# A nanobody against Staphylococcus ComK

The binder, a nanobody, covers a patch of the Staphylococcus competence protein ComK formed by a helix, a neighbouring strand and nearby loops. All structures and outcomes here are model predictions, with no experimental check.

Target sequence: MKVFLESRHLSLTLQTKQAKHLLKIRKLVPIFINSDITLFPIKPQRSPIQYYINAIPITGLKSKGTQTIIYFENATYITVNAPYLFIHKKWQESLTLSHHST

Starting nanobody: QVQLVESGGGLVQAGDSLRVSCAGSGFIFDNYRMGWFRQAPGKEREFVASILGISLKKYADSVRGRFTISRDNAESMMYLQMNSLKPEDTAVYYCAAAPLSRSRRRFEENVAYWGQGTQVTVSS

Modelled complex:
């Protein structure tokens, strides 16, 4: 991630600091790349691995018990083992960051 | 069946405040960008305000600083708090909902669902 951002004349540290301030959060901070890509982290329950999802092509979310279904513009979807309200919050944070940065 | 139902319109005096509400049903409310339009007699429908999520708010210049849009996703409600009302704010106020799309970023161009409207009348 850092090398990719630097190859596009971006600083991950600066991006993260600005995003924390704008969104008023301290953890799991979305990363703005460009108008087509804003990545938000998810931490599935009981998983040591943190994953990133591009918020920009998301068209909707649906709750499925303790999981969340994420729909994309190309009519595909994924199901993530994370609560709906958490995913929705990260989606909205990412859209806020994207809107501010473009 | 998607429904948007406005309420809270009425007759008020210039300088008064009024809060109009929109109840949404038949769709996943928090997946939509929501907004308000208004139409005065003999005029075209015009954009008033929009909200994406709970914090991305946009206003027409004529209402900026006087009107506040908000939403409660748990209750599937959207609100427009109208302060310092003027006679020129007299109109039918319409609730509007738009799906998200990268190819159509302007709320005004992407409205999929409209409410029936609520009349707001401001007398001097």
């Amino acid at each position: 991630m850092k090398v990719f951002l630097e190859s596009r004349h971006l600083s991950l540290t600066l991006q993260t600091k600005q995003a924390k301030h704008l969104l008023k959060i301290r953890k799991l901070v979305p990363i703005f790349i460009n108008s087509d890509i804003t990545l938000f982290p998810i931490k599935p329950q009981r998983s040591p691995i943190q994953y990133y999802i591009n918020a920009i092509p998301i068209t909707g979310l649906k709750s499925k018990g303790t999981q969340t279904i994420i729909y994309f513009e190309n009519a595909t979807y994924i199901t993530v083992n994370a609560p709906y309200l958490f995913i929705h919050k990260k989606w909205q944070e990412s859209l806020t960051l994207s809107h501010h940065s473009t | 069946q998607v429904q948007l139902v406005e309420s809270g319109g009425g007759l008020v005096q210039a300088g008064d405040s009024l809060r109009v509400s929109c109840a949404g049903s038949g769709f996943i409310f928090d997946n939509y960008r929501m907004g308000w339009f208004r139409q005065a007699p003999g005029k075209e429908r015009e954009f008033v305000a929009s909200i994406l999520g709970i914090s991305l708010k946009k206003y027409a210049d004529s209402v900026r600083g006087r009107f506040t849009i908000s939403r409660d996703n748990a209750e599937s409600m959207m609100y427009l708090q109208m302060n310092s009302l003027k006679p020129e704010d007299t109109a039918v106020y319409y609730c509007a909902a738009a799906p998200l799309s990268r190819s159509r970023r302007r709320f005004e161009e992407n409205v999929a669902y409209w409410g029936q409207g609520t009349q707001v009348t401001v007398s001097s």

Numbering runs sequentially along each chain, not by an antibody scheme. Each design mutates the best binder so far, called the parent, and is compared with it.

## The binding loops and their partners

Design 1 changes Leu52 to Asn and Gly53 to Tyr in CDR2, and Arg102 to Trp in CDR3. Leu52 rests on target Leu95, the Gly53 backbone hydrogen-bonds to target Gln92, and Arg102 forms salt bridges with target Asp36 and Glu73. The design is predicted to bind far worse, with no reliable pose. Losing the salt bridges may contribute, but the three effects cannot be separated.

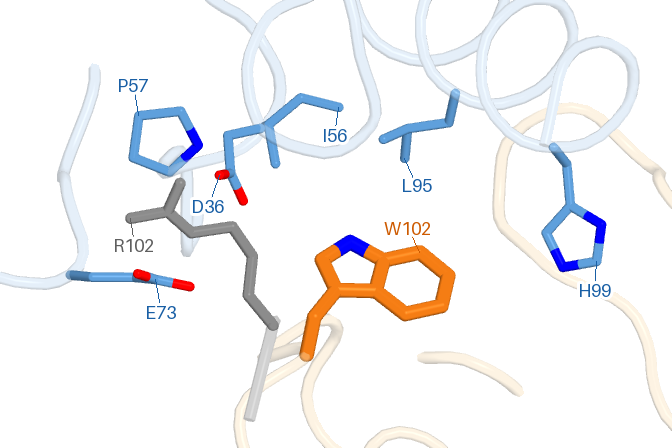
Arg102 to Trp, overlaid on the parent's pose near target Asp36, Ile56 and Glu73, with the old side chain gray, the new one orange and target residues blue. These views use one predicted model apiece and draw its polar contacts as dashes; a bond that most other predictions lack is treated as absent in the text.

Design 2 combines Asn31 to Asp in CDR1, Gly53 to Asp and Ser101 to Lys. Asn31 lies against target Gly60 and Trp91 and hydrogen-bonds to the target's Leu61 backbone, Gly53 bonds to Gln92, and Ser101 grazes target Glu73. Predicted binding is much weaker, and no placement is trustworthy. Aspartate lacks asparagine's side-chain hydrogen-bond donor, one possible cause among three new charges.

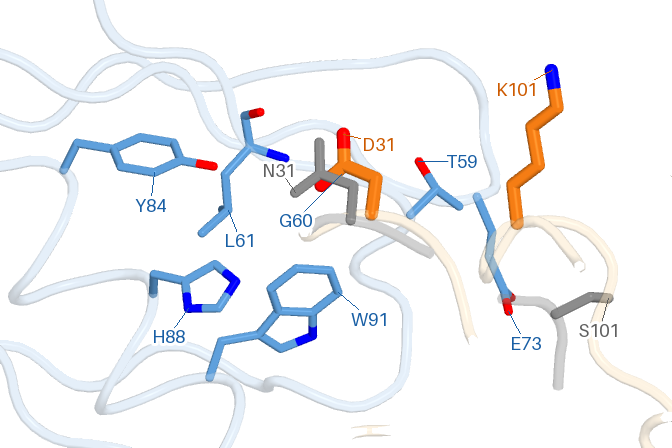
Asn31 to Asp and Ser101 to Lys, overlaid on the parent's pose near target Gly60, Leu61, Glu73 and Trp91.

Design 3 takes Ile28 to Phe, Asp30 to Asn and Arg102 to Leu. Ile28 touches target Lys62, Asp30 hydrogen-bonds to target Tyr84 and, through a backbone bond, His88, and Arg102 holds its salt bridges. The set is predicted to be severely damaging and leaves the pose uncertain. Two charged contact residues disappear together, and either might matter.

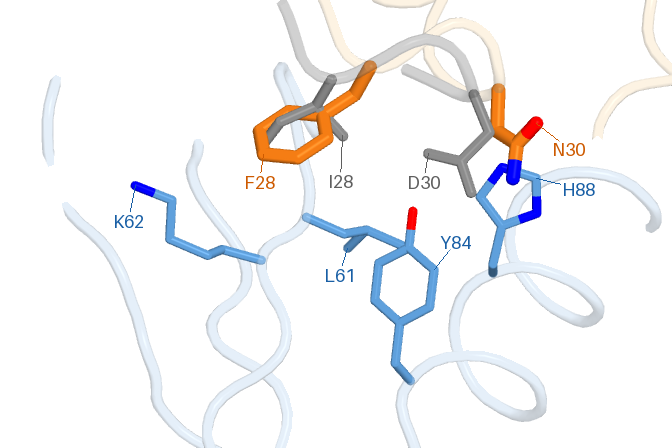
Asp30 to Asn and Ile28 to Phe beside target Lys62, Tyr84 and His88.

## The helix face and the adjoining strand

Design 4 brings Gly53 to Leu, Leu100 to Phe and Ser103 to Ala. Gly53 offers only its backbone bond, Leu100 leans on target Trp91, and Ser103 has no lasting contact. This design is predicted to bind better and becomes the parent. Leu53 spreads over target His88, Trp91, Gln92 and Leu95, Phe100 covers Trp91 and Leu95, and binder Ile54 gains a backbone bond to Gln92. Burying more of the helix's hydrophobic face plausibly helps.

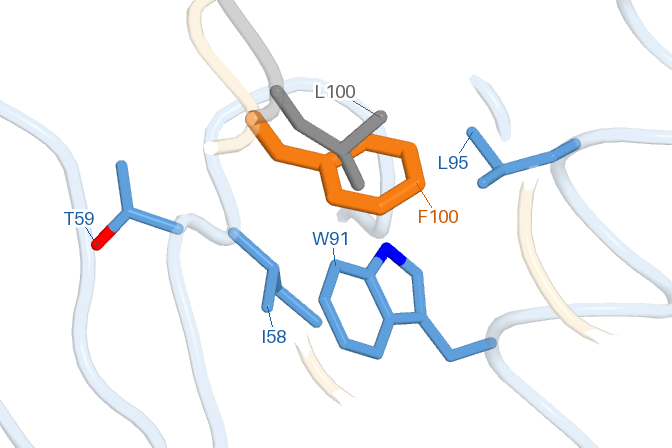
Leu100 to Phe next to target Trp91 and Leu95.

Design 5 changes only Asp30 to Tyr, replacing the partner of target Tyr84 and His88. The mutation is predicted to be highly damaging, and the binder finds no dependable pose. A large ring probably cannot reproduce the short carboxylate's bond to Tyr84.

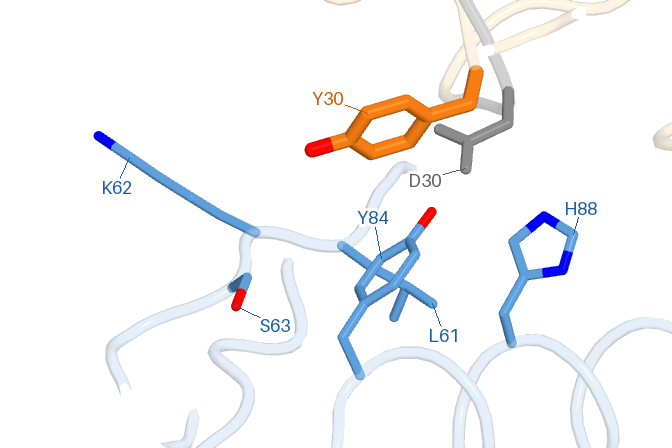
Asp30 to Tyr beside target Tyr84 and His88.

Design 6 makes Ile28 to Phe alone, where the isoleucine now just brushes target Leu61 and Tyr84. It is predicted to be tolerated, and the parent stays. Phe28 settles on target Lys62, apparently exchanging one peripheral contact for another. This hints that the trouble in design 3 lies with its other mutations.

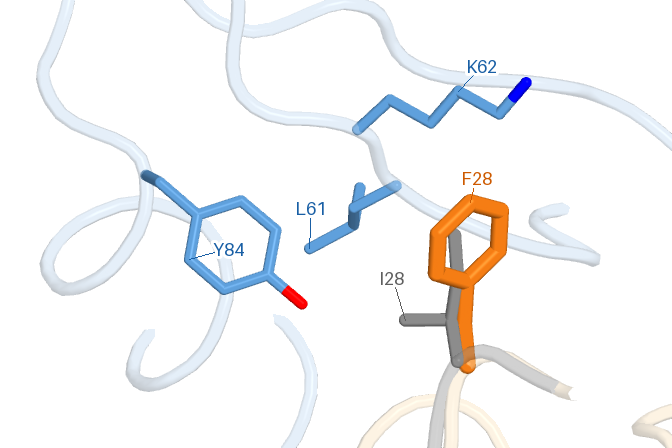
Ile28 to Phe near target Leu61, Lys62 and Tyr84.

Design 7 returns Leu53 to Gly and Phe100 to Leu, both of which cover target Trp91 and Leu95. Predicted binding is far weaker. The binder shifts, Ile54 loses target Gln92, and although Leu100 still reaches Trp91 and Leu95, Gly53 makes only a backbone bond. Since Ala103 remains, the gain in design 4 seems to require position 53, position 100 or both.

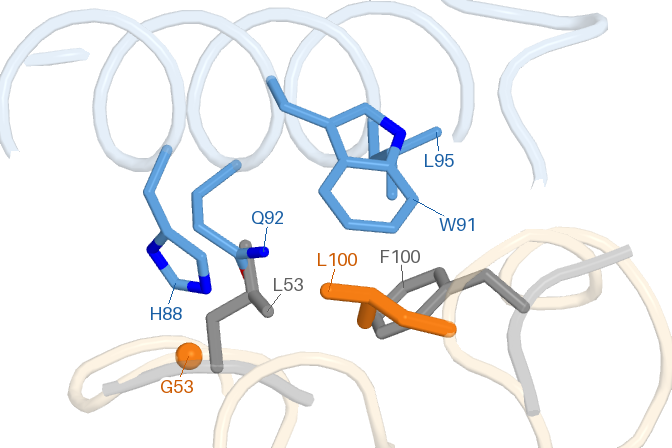
Phe100 to Leu and Leu53 to Gly by target His88, Trp91, Gln92 and Leu95, with the parent overlaid on the new pose.

Design 8 repeats Leu53 to Gly and Phe100 to Leu on that helix face and adds Lys57 to Thr, a position with no stable contact. It is predicted to bind much worse. The pose again moves, Gly53 hardly reaches target Gln92, and Thr57 finds no partner, so the two reversions probably explain the loss.

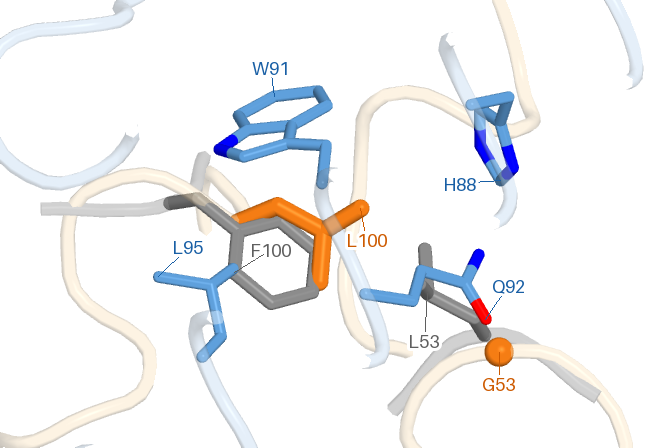
Phe100 to Leu and Leu53 to Gly near target Trp91, Gln92 and Leu95, with the parent superimposed on the new pose.

Design 9 changes Asn31 to Glu, where the amide sits on target Gly60 and bonds to the Leu61 backbone. This is predicted to be strongly damaging, with no convincing pose. A carboxylate cannot donate a hydrogen bond and is costly to bury, which may also apply to Asp31 in design 2.

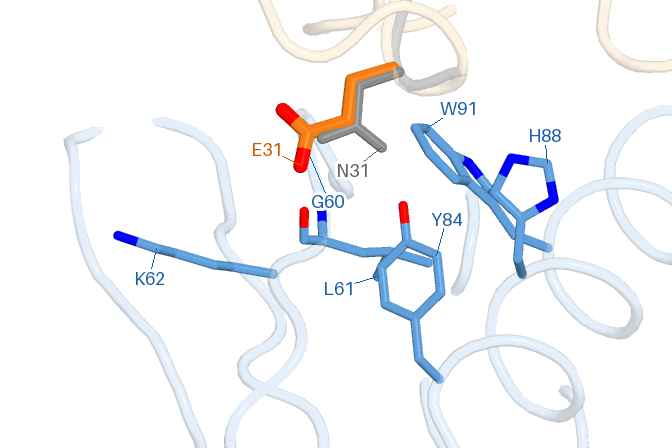
Asn31 to Glu, overlaid on the parent's pose near target Gly60, Leu61 and Trp91.

Design 10 takes Phe100 to Val, removing the ring that lies on target Trp91 and Leu95. The mutation is predicted to be advantageous and is carried forward. Val100 keeps Trp91, binder Leu52 now meets target Gln92 and Leu95, and Leu53 gives up Leu95 while gaining a backbone bond to Gln92. The smaller side chain may let CDR2 seat better against the helix.

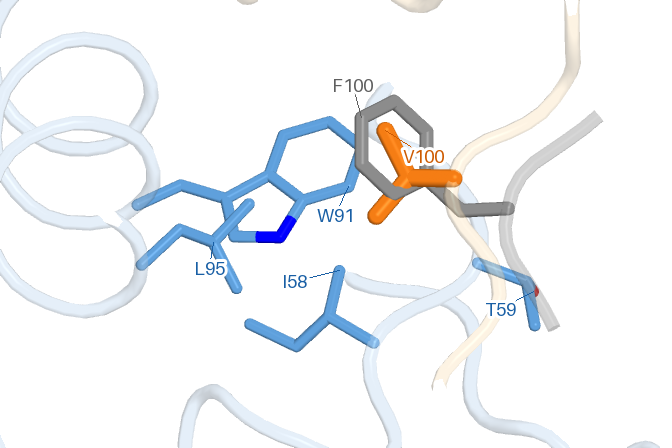
Phe100 to Val beside target Trp91 and Leu95.

Design 11 changes Asn31 to Tyr. In this parent Asn31 touches target Gly60 and Trp91 and bonds to both Tyr84 and the Leu61 backbone. Predicted binding is much weaker. Tyr31 keeps the Tyr84 bond but loses the backbone bond, the pose shifts, and binder Asp30 lets go of Tyr84 and His88. The ring seems too bulky to fit without dislodging its neighbour.

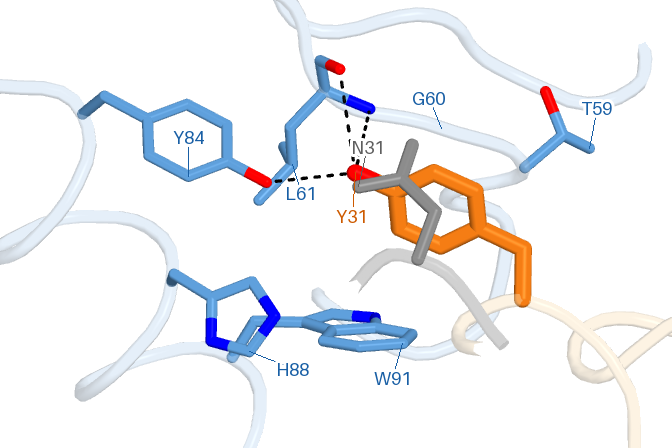
Asn31 to Tyr among target Gly60, Leu61, Tyr84 and Trp91.

## CDR1 and CDR2 along the helix

Design 12 changes Lys58 to Arg in CDR2, where the lysine has no persistent target contact. Predicted binding is essentially unchanged, and the parent is kept. Arg58 also stays clear, as might be expected for a like-charged swap outside the interface.

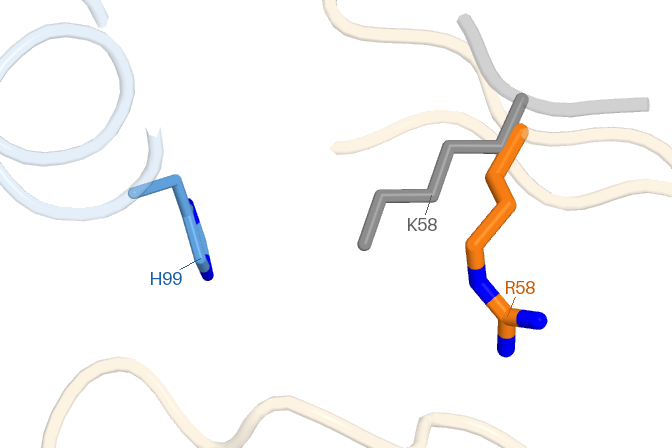
Lys58 to Arg, shown with target His99.

Design 13 pairs Ile28 to Phe with Asn31 to Gln. Ile28 skims target Leu61 and Tyr84, while Asn31 hydrogen-bonds to both. The design is predicted to bind better and becomes the parent. Gln31 keeps both bonds and adds packing against Leu61, whereas Phe28 has no stable contact. The longer amide is the likelier contributor, given design 6, but it is never tested alone.

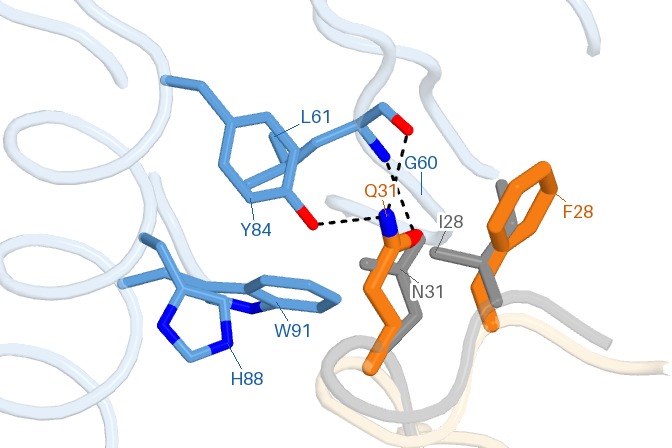
Asn31 to Gln and Ile28 to Phe near target Gly60, Leu61, Tyr84 and Trp91.

Design 14 combines Asp30 to Ile with Leu53 to Gly. Asp30 holds target Tyr84 and His88, and Leu53 lies on target Trp91 with a backbone bond to Gln92. The pair is predicted to be very damaging, and no reliable pose emerges. Isoleucine cannot bond to Tyr84 through its side chain and glycine cannot cover Trp91, so both may share the cost.

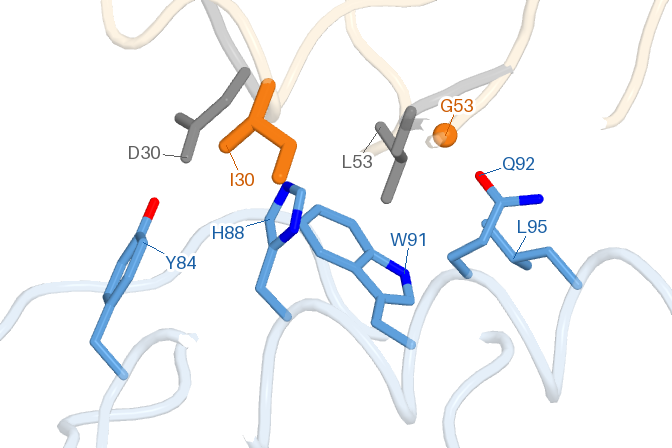
Asp30 to Ile and Leu53 to Gly, overlaid on the parent's pose near target Tyr84, His88, Trp91 and Gln92.

Design 15 changes Ser55 to Ala, where the serine makes backbone and side-chain bonds to target Gln92. It is predicted to be tolerated, and the parent stands. Ala55 retains the backbone bond, suggesting that the hydroxyl adds little.

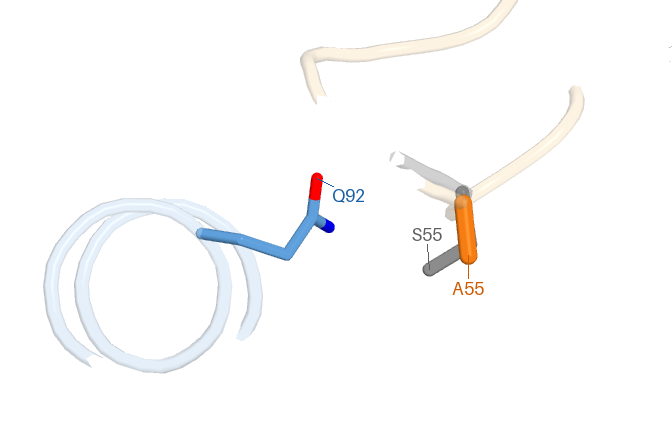
Ser55 to Ala beside target Gln92.

Design 16 takes Leu52 to Ile and Leu56 to Asn. Leu52 sits against target Gln92 and Leu95, and Leu56 against target His99. It is predicted to bind far worse. Ile52 keeps only Leu95, Asn56 meets target Thr96 instead, and binder Leu53 and Ser55 each lose a bond to Gln92. Altered branching, lost hydrophobic cover or both may unseat CDR2.

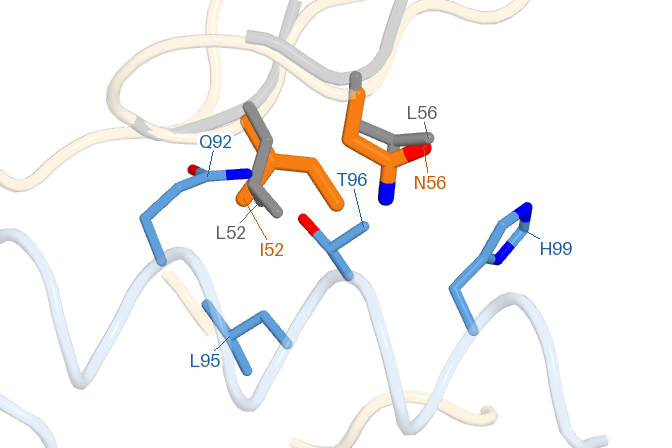
Leu52 to Ile and Leu56 to Asn along target Gln92, Leu95, Thr96 and His99.

## The whole interface

The best overall is design 13, which has a confidently modelled interface and is predicted to bind far better than the start. It carries Ile28 to Phe, Asn31 to Gln, Gly53 to Leu, Leu100 to Val and Ser103 to Ala.

Final nanobody: QVQLVESGGGLVQAGDSLRVSCAGSGFFFDQYRMGWFRQAPGKEREFVASILLISLKKYADSVRGRFTISRDNAESMMYLQMNSLKPEDTAVYYCAAAPVSRARRRFEENVAYWGQGTQVTVSS

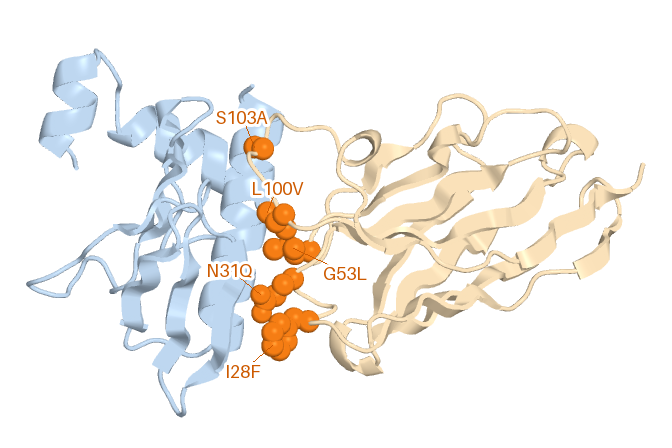
The final complex, with the target pale blue, the binder pale orange and side chains that differ from the start as orange spheres.

The predictions favor hydrophobic cover of target Trp91 and Leu95, supplied by binder Leu52, Leu53 and a compact Val100, with Leu56 on target His99. The backbone at binder positions 53 to 55 bonds to target Gln92. In CDR1, they favor Asp30 against target Tyr84 and His88, and a neutral amide at 31 reaching the target's Leu61 backbone. Binder Arg102 pairs with target Asp36 and Glu73 and appears worth keeping, though it is only replaced alongside other mutations.

Binder positions 28, 55 and 58 accept the substitutions tried. The predictions disfavor tyrosine at 30 or 31, an acid at 31, and combinations that return position 53 to glycine or replace the leucines at 52 and 56.